Scientist: This site mixes exposed hydrophobic side chains with lysines, arginines and open stretches of backbone, so a binder has to cover greasy patches while finding partners for charges and polar groups. The target is the transcriptional coactivator p15 (PC4) C-terminal domain-containing protein, possibly just one domain of it.

The target sequence is: MTCVLERTEVTLAEIKFEIIENIAVLSESPKGWKKELNLISWNGREPKYDIREWSPEHEKMGKGVTLSDEEVKKLKEALNNIDK

The starting minibinder is: GEEEEEEAEELGLSPATIRAYKEALISAAKLYDLDSVELSEGMSLRRIALKLFRAYEDKGNDAESLYNDIVNIFEEEEFAKVLKKYKDEYISQ

Colleague: Every structure and effect discussed here is a prediction, and none rests on a binding measurement. Each variant is built on, and compared with, the best design so far, called the reference. A swap carries forward only when its variant ranks better.

Scientist: What does D62P do? The binder's Asp62 sits in a loop, with no lasting contact with the target.

Colleague: It is predicted to be tolerated, leaving the reference unchanged. Proline finds no steady partner either, and the loop apparently accepts its stiffer backbone.

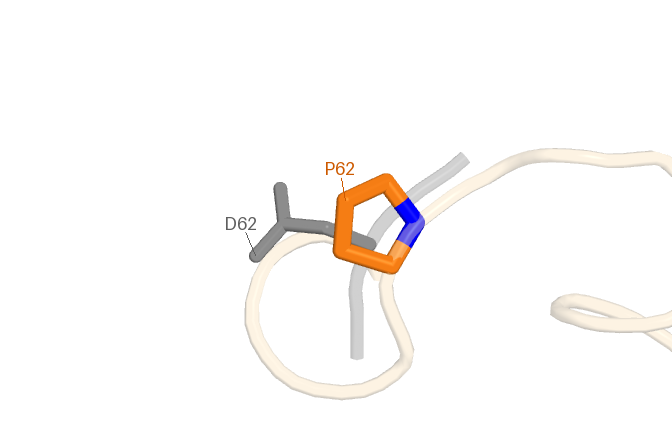
D62P, with the old side chain gray and the new one orange; target residues, blue in close-ups, are too distant to appear here. Dashes in these pictures mark polar contacts in a single prediction; the text follows the consensus of the predictions, so the two can differ.

Scientist: And Y56W? Tyr56, in the binder's helix 3, only grazes the target's Lys63.

Colleague: That is a predicted gain, and the variant becomes the reference. Trp56 rests against Lys63, probably because the larger ring reaches farther along the hydrocarbon part of the lysine.

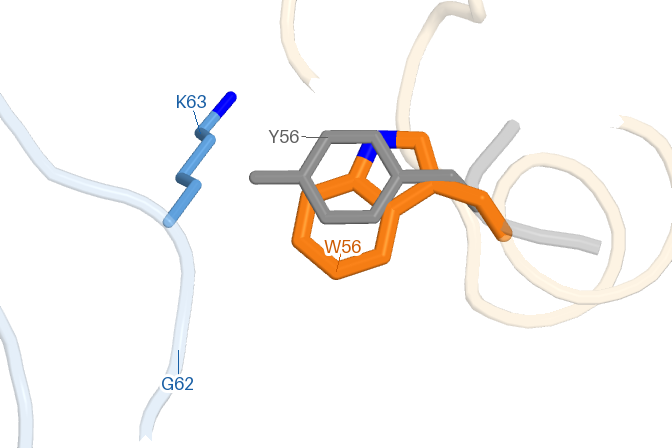
Y56W beside the target's Gly62 and Lys63.

Scientist: In helix 2, the binder's Tyr21 lies against the target's Leu12. How does Y21L fare?

Colleague: It ranks about level, so tyrosine stays. Leu21 only brushes Leu12, while the binder's Ser65 picks up contact with the target's Lys63. Other binder residues surround Leu12, which may make this ring dispensable.

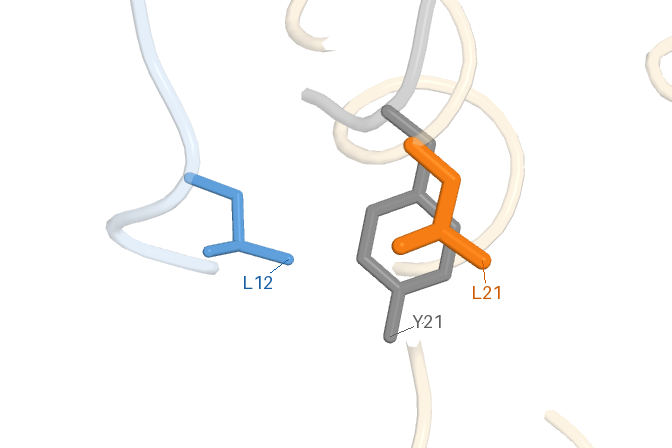
Y21L with the target's Leu12.

Scientist: What about E23Y with E75D? The binder's Glu23, in helix 2, skims the target's Glu14. Its loop residue Glu75 leans on the target's Arg45 and forms salt bridges with that arginine and Lys48.

Colleague: The pair is predicted to be neutral and is not kept. Tyr23 meets the target's Ala13, and the shorter Asp75 holds Arg45 but loses Lys48. The binder's Asn72 gains a backbone hydrogen bond to Arg45, while its Ser27 loses a bond to the backbone of the target's Ile15. These changes may offset each other.

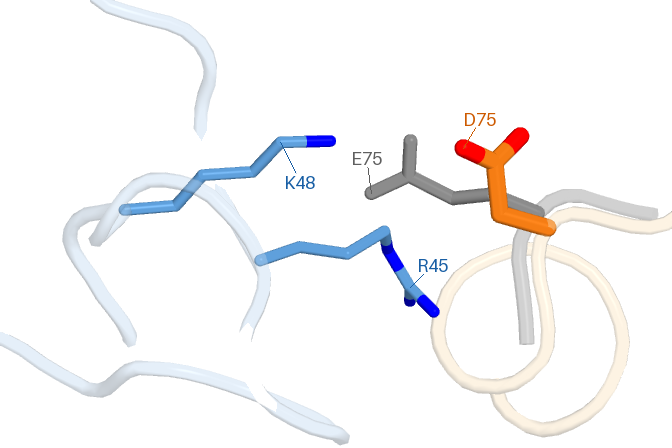
E75D with the target's Arg45 and Lys48.

Scientist: Next door, the binder's Glu76 contacts the target's Leu12. What follows from E76D?

Colleague: No real change is predicted, and the reference stands. Asp76 still reaches Leu12, so the extra length seems unnecessary. The binder's Phe74 loses its backbone hydrogen bond to the target's Arg45, at no evident cost.

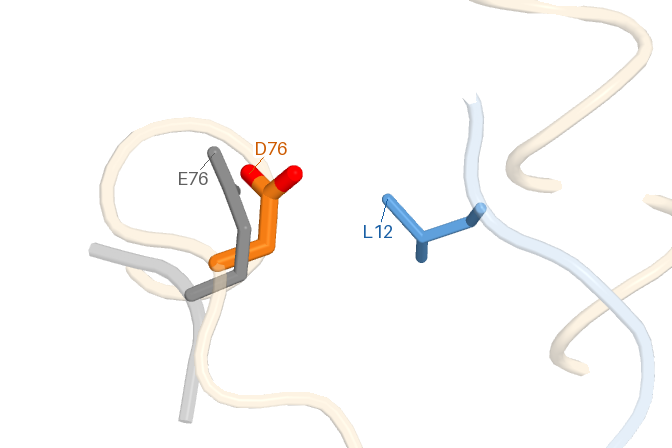
E76D next to the target's Leu12.

Scientist: The binder's loop residue Asn61 makes glancing contact with the target's Lys63. Does N61Q matter?

Colleague: It ranks much the same and is left behind. Gln61 remains at the fringe of Lys63. The binder's Ser65 and Asp69 now lie against that lysine, and Asp69 hydrogen-bonds to the backbone of the target's Gly64, so added contacts need not mean a better design.

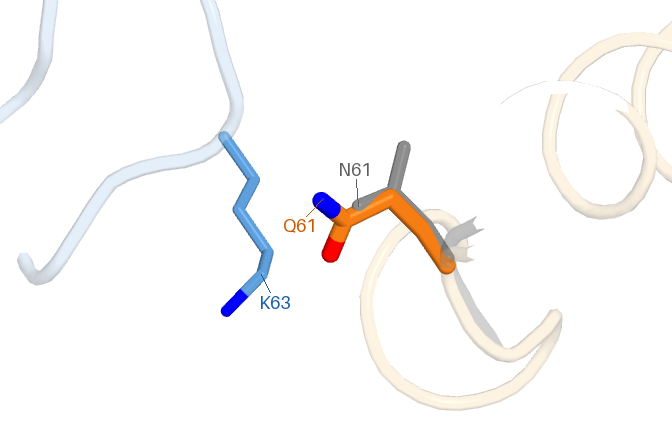
N61Q near the target's Lys63.

Scientist: Asp69, in the binder's helix 4, has a salt bridge to the target's Arg52. What happens with D69N?

Colleague: A large predicted loss, so aspartate stays. Asn69 hydrogen-bonds to Arg52 and to the backbone of the target's Gly64, and it contacts Lys63. Asparagine is nearly the same size but neutral, which suggests that these contacts cannot replace the negative charge.

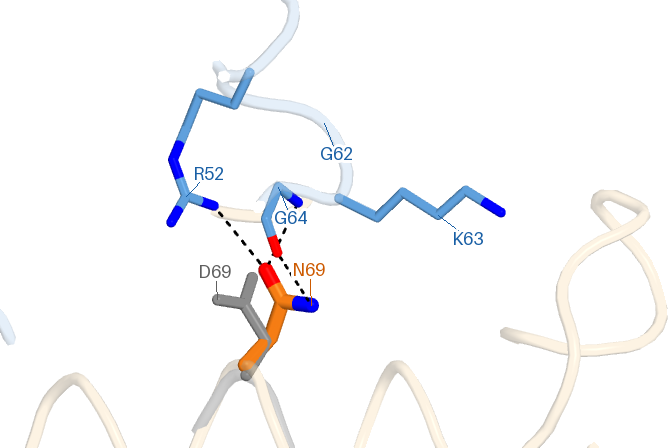
D69N among the target's Arg52, Gly62, Lys63 and Gly64.

Scientist: How about S36G, at a binder loop serine with no persistent target contact?

Colleague: The ranking hardly moves, and the reference is retained. Glycine also stays clear of the target, and any added flexibility appears unimportant.

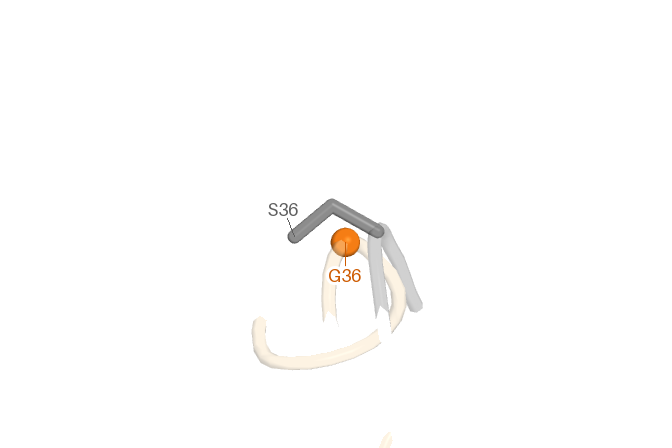
S36G, with no target residue near enough to show.

Scientist: A24G and A28Y come together in the binder's helix 2. Ala24 sits against the target's Leu12, and Ala28 just reaches its Ile15. What is the result?

Colleague: Together they are expected to hurt, so both alanines remain. Gly24 makes a backbone-to-backbone hydrogen bond with the target's Ala13, and Tyr28 presses against its Ile15 and Met61. Glycine gives up the Leu12 contact and may loosen the helix, or tyrosine may crowd the interface. The pair cannot tell us which swap is responsible.

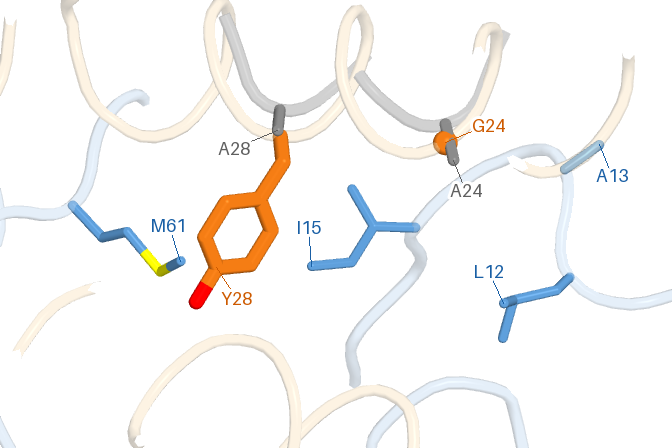
A24G and A28Y with the target's Leu12, Ala13, Ile15 and Met61.

Scientist: On the same helix, what do Y21H and E23R do? Tyr21 rests on the target's Leu12, and Glu23 has only faint contact with its Glu14.

Colleague: The combination is predicted to be advantageous, and both swaps enter the reference. His21 keeps the Leu12 contact, and Arg23 still only skims Glu14, so the contacts do not explain the gain. Replacing an acid with a base near Glu14 could improve the electrostatics, but neither swap is isolated.

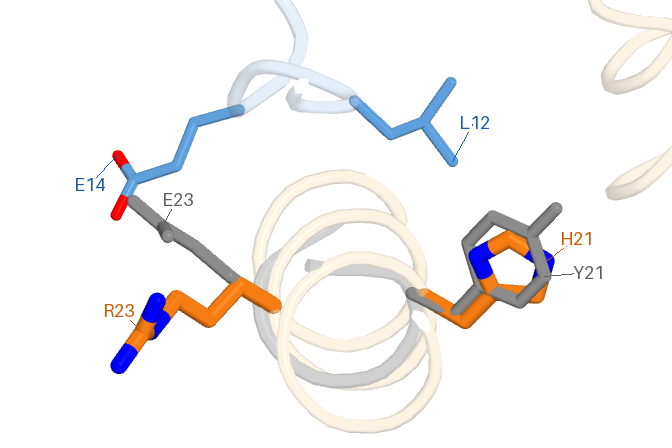
Y21H and E23R facing the target's Leu12 and Glu14.

Scientist: And I70L? Ile70, in the binder's helix 4, has no regular partner on the target.

Colleague: It is predicted to be tolerated, but is not adopted. Leu70 just brushes the target's Ile15, probably too lightly to matter.

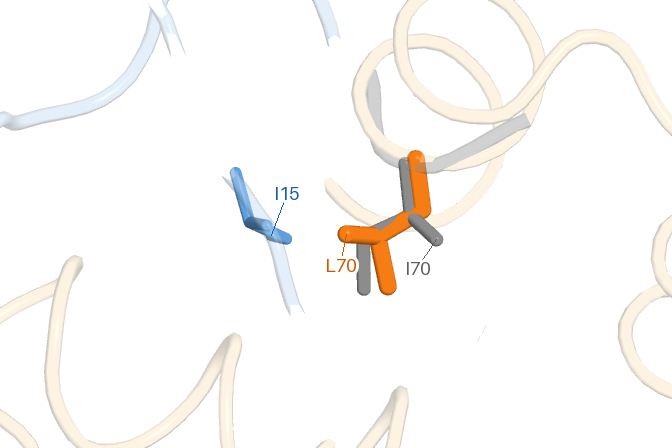
I70L near the target's Ile15.

Scientist: Back at the binder's Asp69, paired with the target's Arg52, what does D69Y give?

Colleague: That variant ranks far worse and is dropped. The binder cannot be placed reliably, so there are no new contacts to interpret. Tyrosine's bulk may contribute, but what it shares with asparagine is the missing charge.

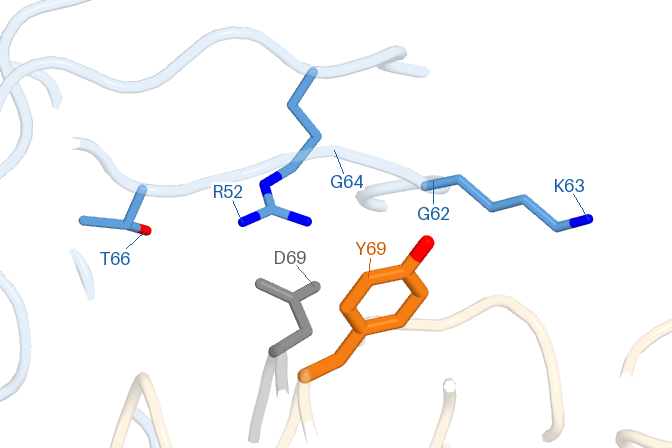
D69Y with the target's Arg52, Gly62, Lys63, Gly64 and Thr66.

Scientist: Tyr32, in the binder's helix 2, lies on the target's Met61. What is the effect of Y32F?

Colleague: Removing the hydroxyl brings a predicted loss, so tyrosine is kept. Phe32 still contacts Met61. The binder's Asn61 gains contact with the target's Lys63, while its Ser27 loses contact with the target's Glu14. The hydroxyl may help position the helix, though the ring's own contacts give no explanation.

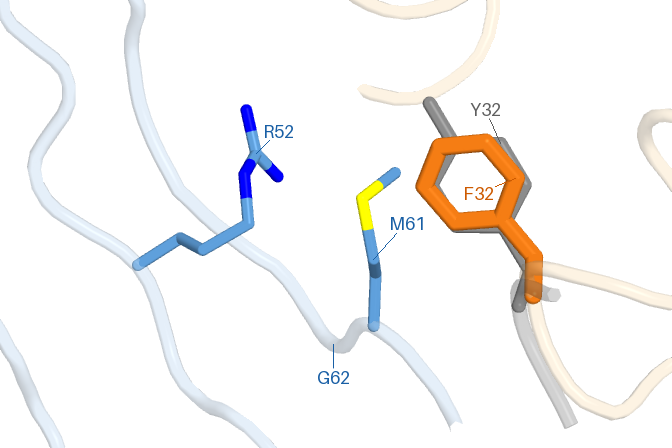
Y32F beside the target's Arg52, Met61 and Gly62.

Scientist: What about S27A in that helix? The binder's Ser27 touches the target's Glu14 and hydrogen-bonds to the backbone of its Ile15.

Colleague: It is expected to hurt, and serine stays. Ala27 holds no steady contact with the target. The hydroxyl probably helps seat the helix, but the hydrogen bond may not be the whole reason, since the E23Y and E75D variant loses it without a net penalty.

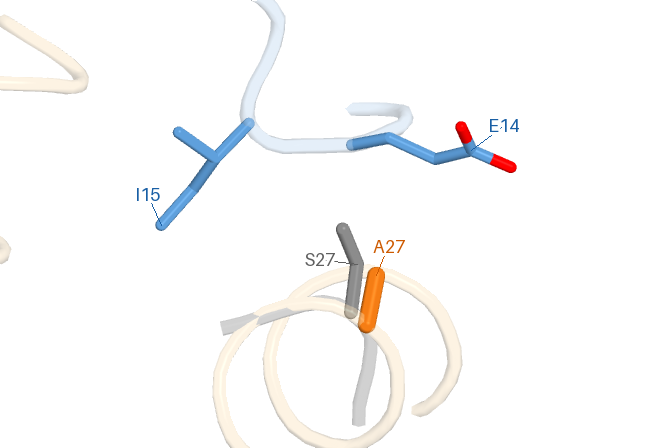
S27A with the target's Glu14 and Ile15.

Scientist: In the following loop, the binder's Asp33 nestles against the target's Lys60. How does D33L turn out?

Colleague: It is predicted to be severely damaging and is discarded. Leu33 has no lasting target contact, the binder's Asp35 loses its salt bridge to Lys60, and its Ile73 comes off the target's Ile15. The binder's Asp69 also ends up near the like charge of the target's Asp50. Asp33 may therefore help hold Lys60 and align the wider interface.

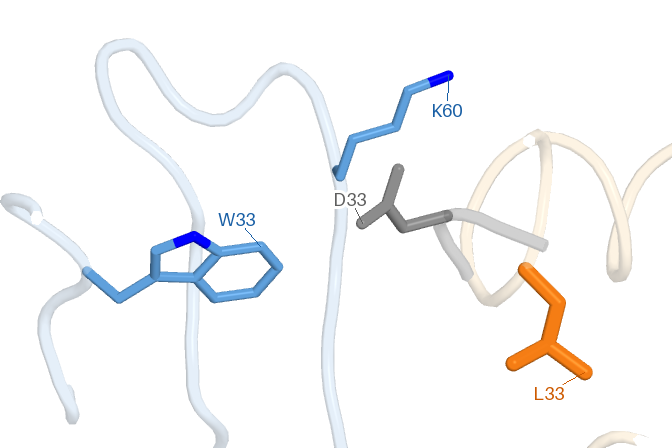
D33L with the target's Trp33 and Lys60.

Scientist: Thr17, in the binder's helix 2, makes slight contact with the target's Glu9. What does T17E do?

Colleague: It ranks better and becomes the reference. Glu17 lies against the target's Val10, and the binder's Arg23 now settles against the target's Glu14. Glu17 forms no salt bridge with the target, so the benefit may come from its longer reach, or from glutamate suiting a helix better than threonine.

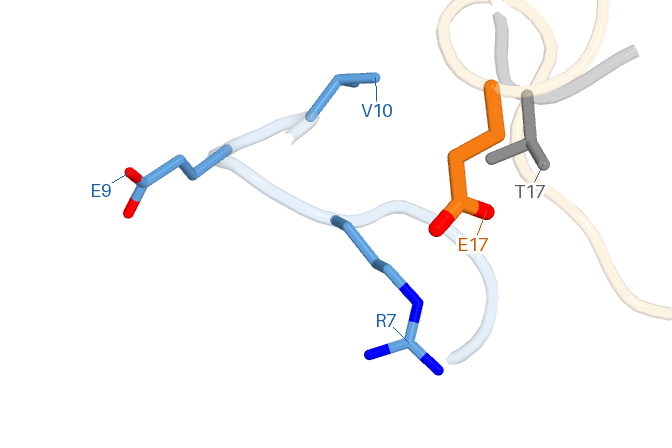
T17E near the target's Arg7, Glu9 and Val10.

Scientist: Which design is best overall?

Colleague: The one carrying Y56W, Y21H, E23R and T17E. It ranks far better than the start, and its interface is predicted with confidence.

Its sequence is: GEEEEEEAEELGLSPAEIRAHKRALISAAKLYDLDSVELSEGMSLRRIALKLFRAWEDKGNDAESLYNDIVNIFEEEEFAKVLKKYKDEYISQ

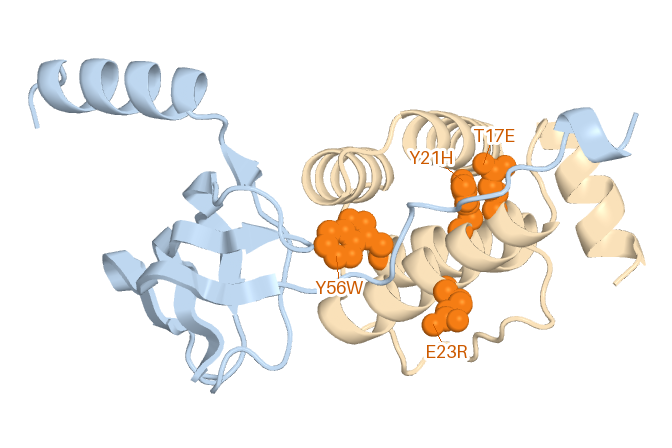
The whole final complex, with the target pale blue, the binder pale orange and the side chains that differ from the start as orange spheres.

Scientist: So what does this target want from a binder?

Colleague: The predictions most strongly favor keeping the binder's Asp69 opposite the target's Arg52, and its Asp33 against Lys60, where the binder's Asp35 adds a salt bridge. Along helix 2 they favor a small hydroxyl side chain at Ser27 and tyrosine over phenylalanine at position 32.

In the modelled hydrophobic center, the binder's Leu31, Ile73, Phe74 and Phe79 together cover the target's Leu12, Ile15, Phe17, Trp42 and Met61, though no swap probes those binder positions. Around it, the predictions favor a large ring at Trp56 against the target's Lys63, a longer side chain at Glu17 reaching its Val10, and the binder's His21 and Arg23 taken together. They argue against removing the charge at position 69, putting leucine at 33, stripping the hydroxyl from 27 or 32, and combining glycine at 24 with tyrosine at 28.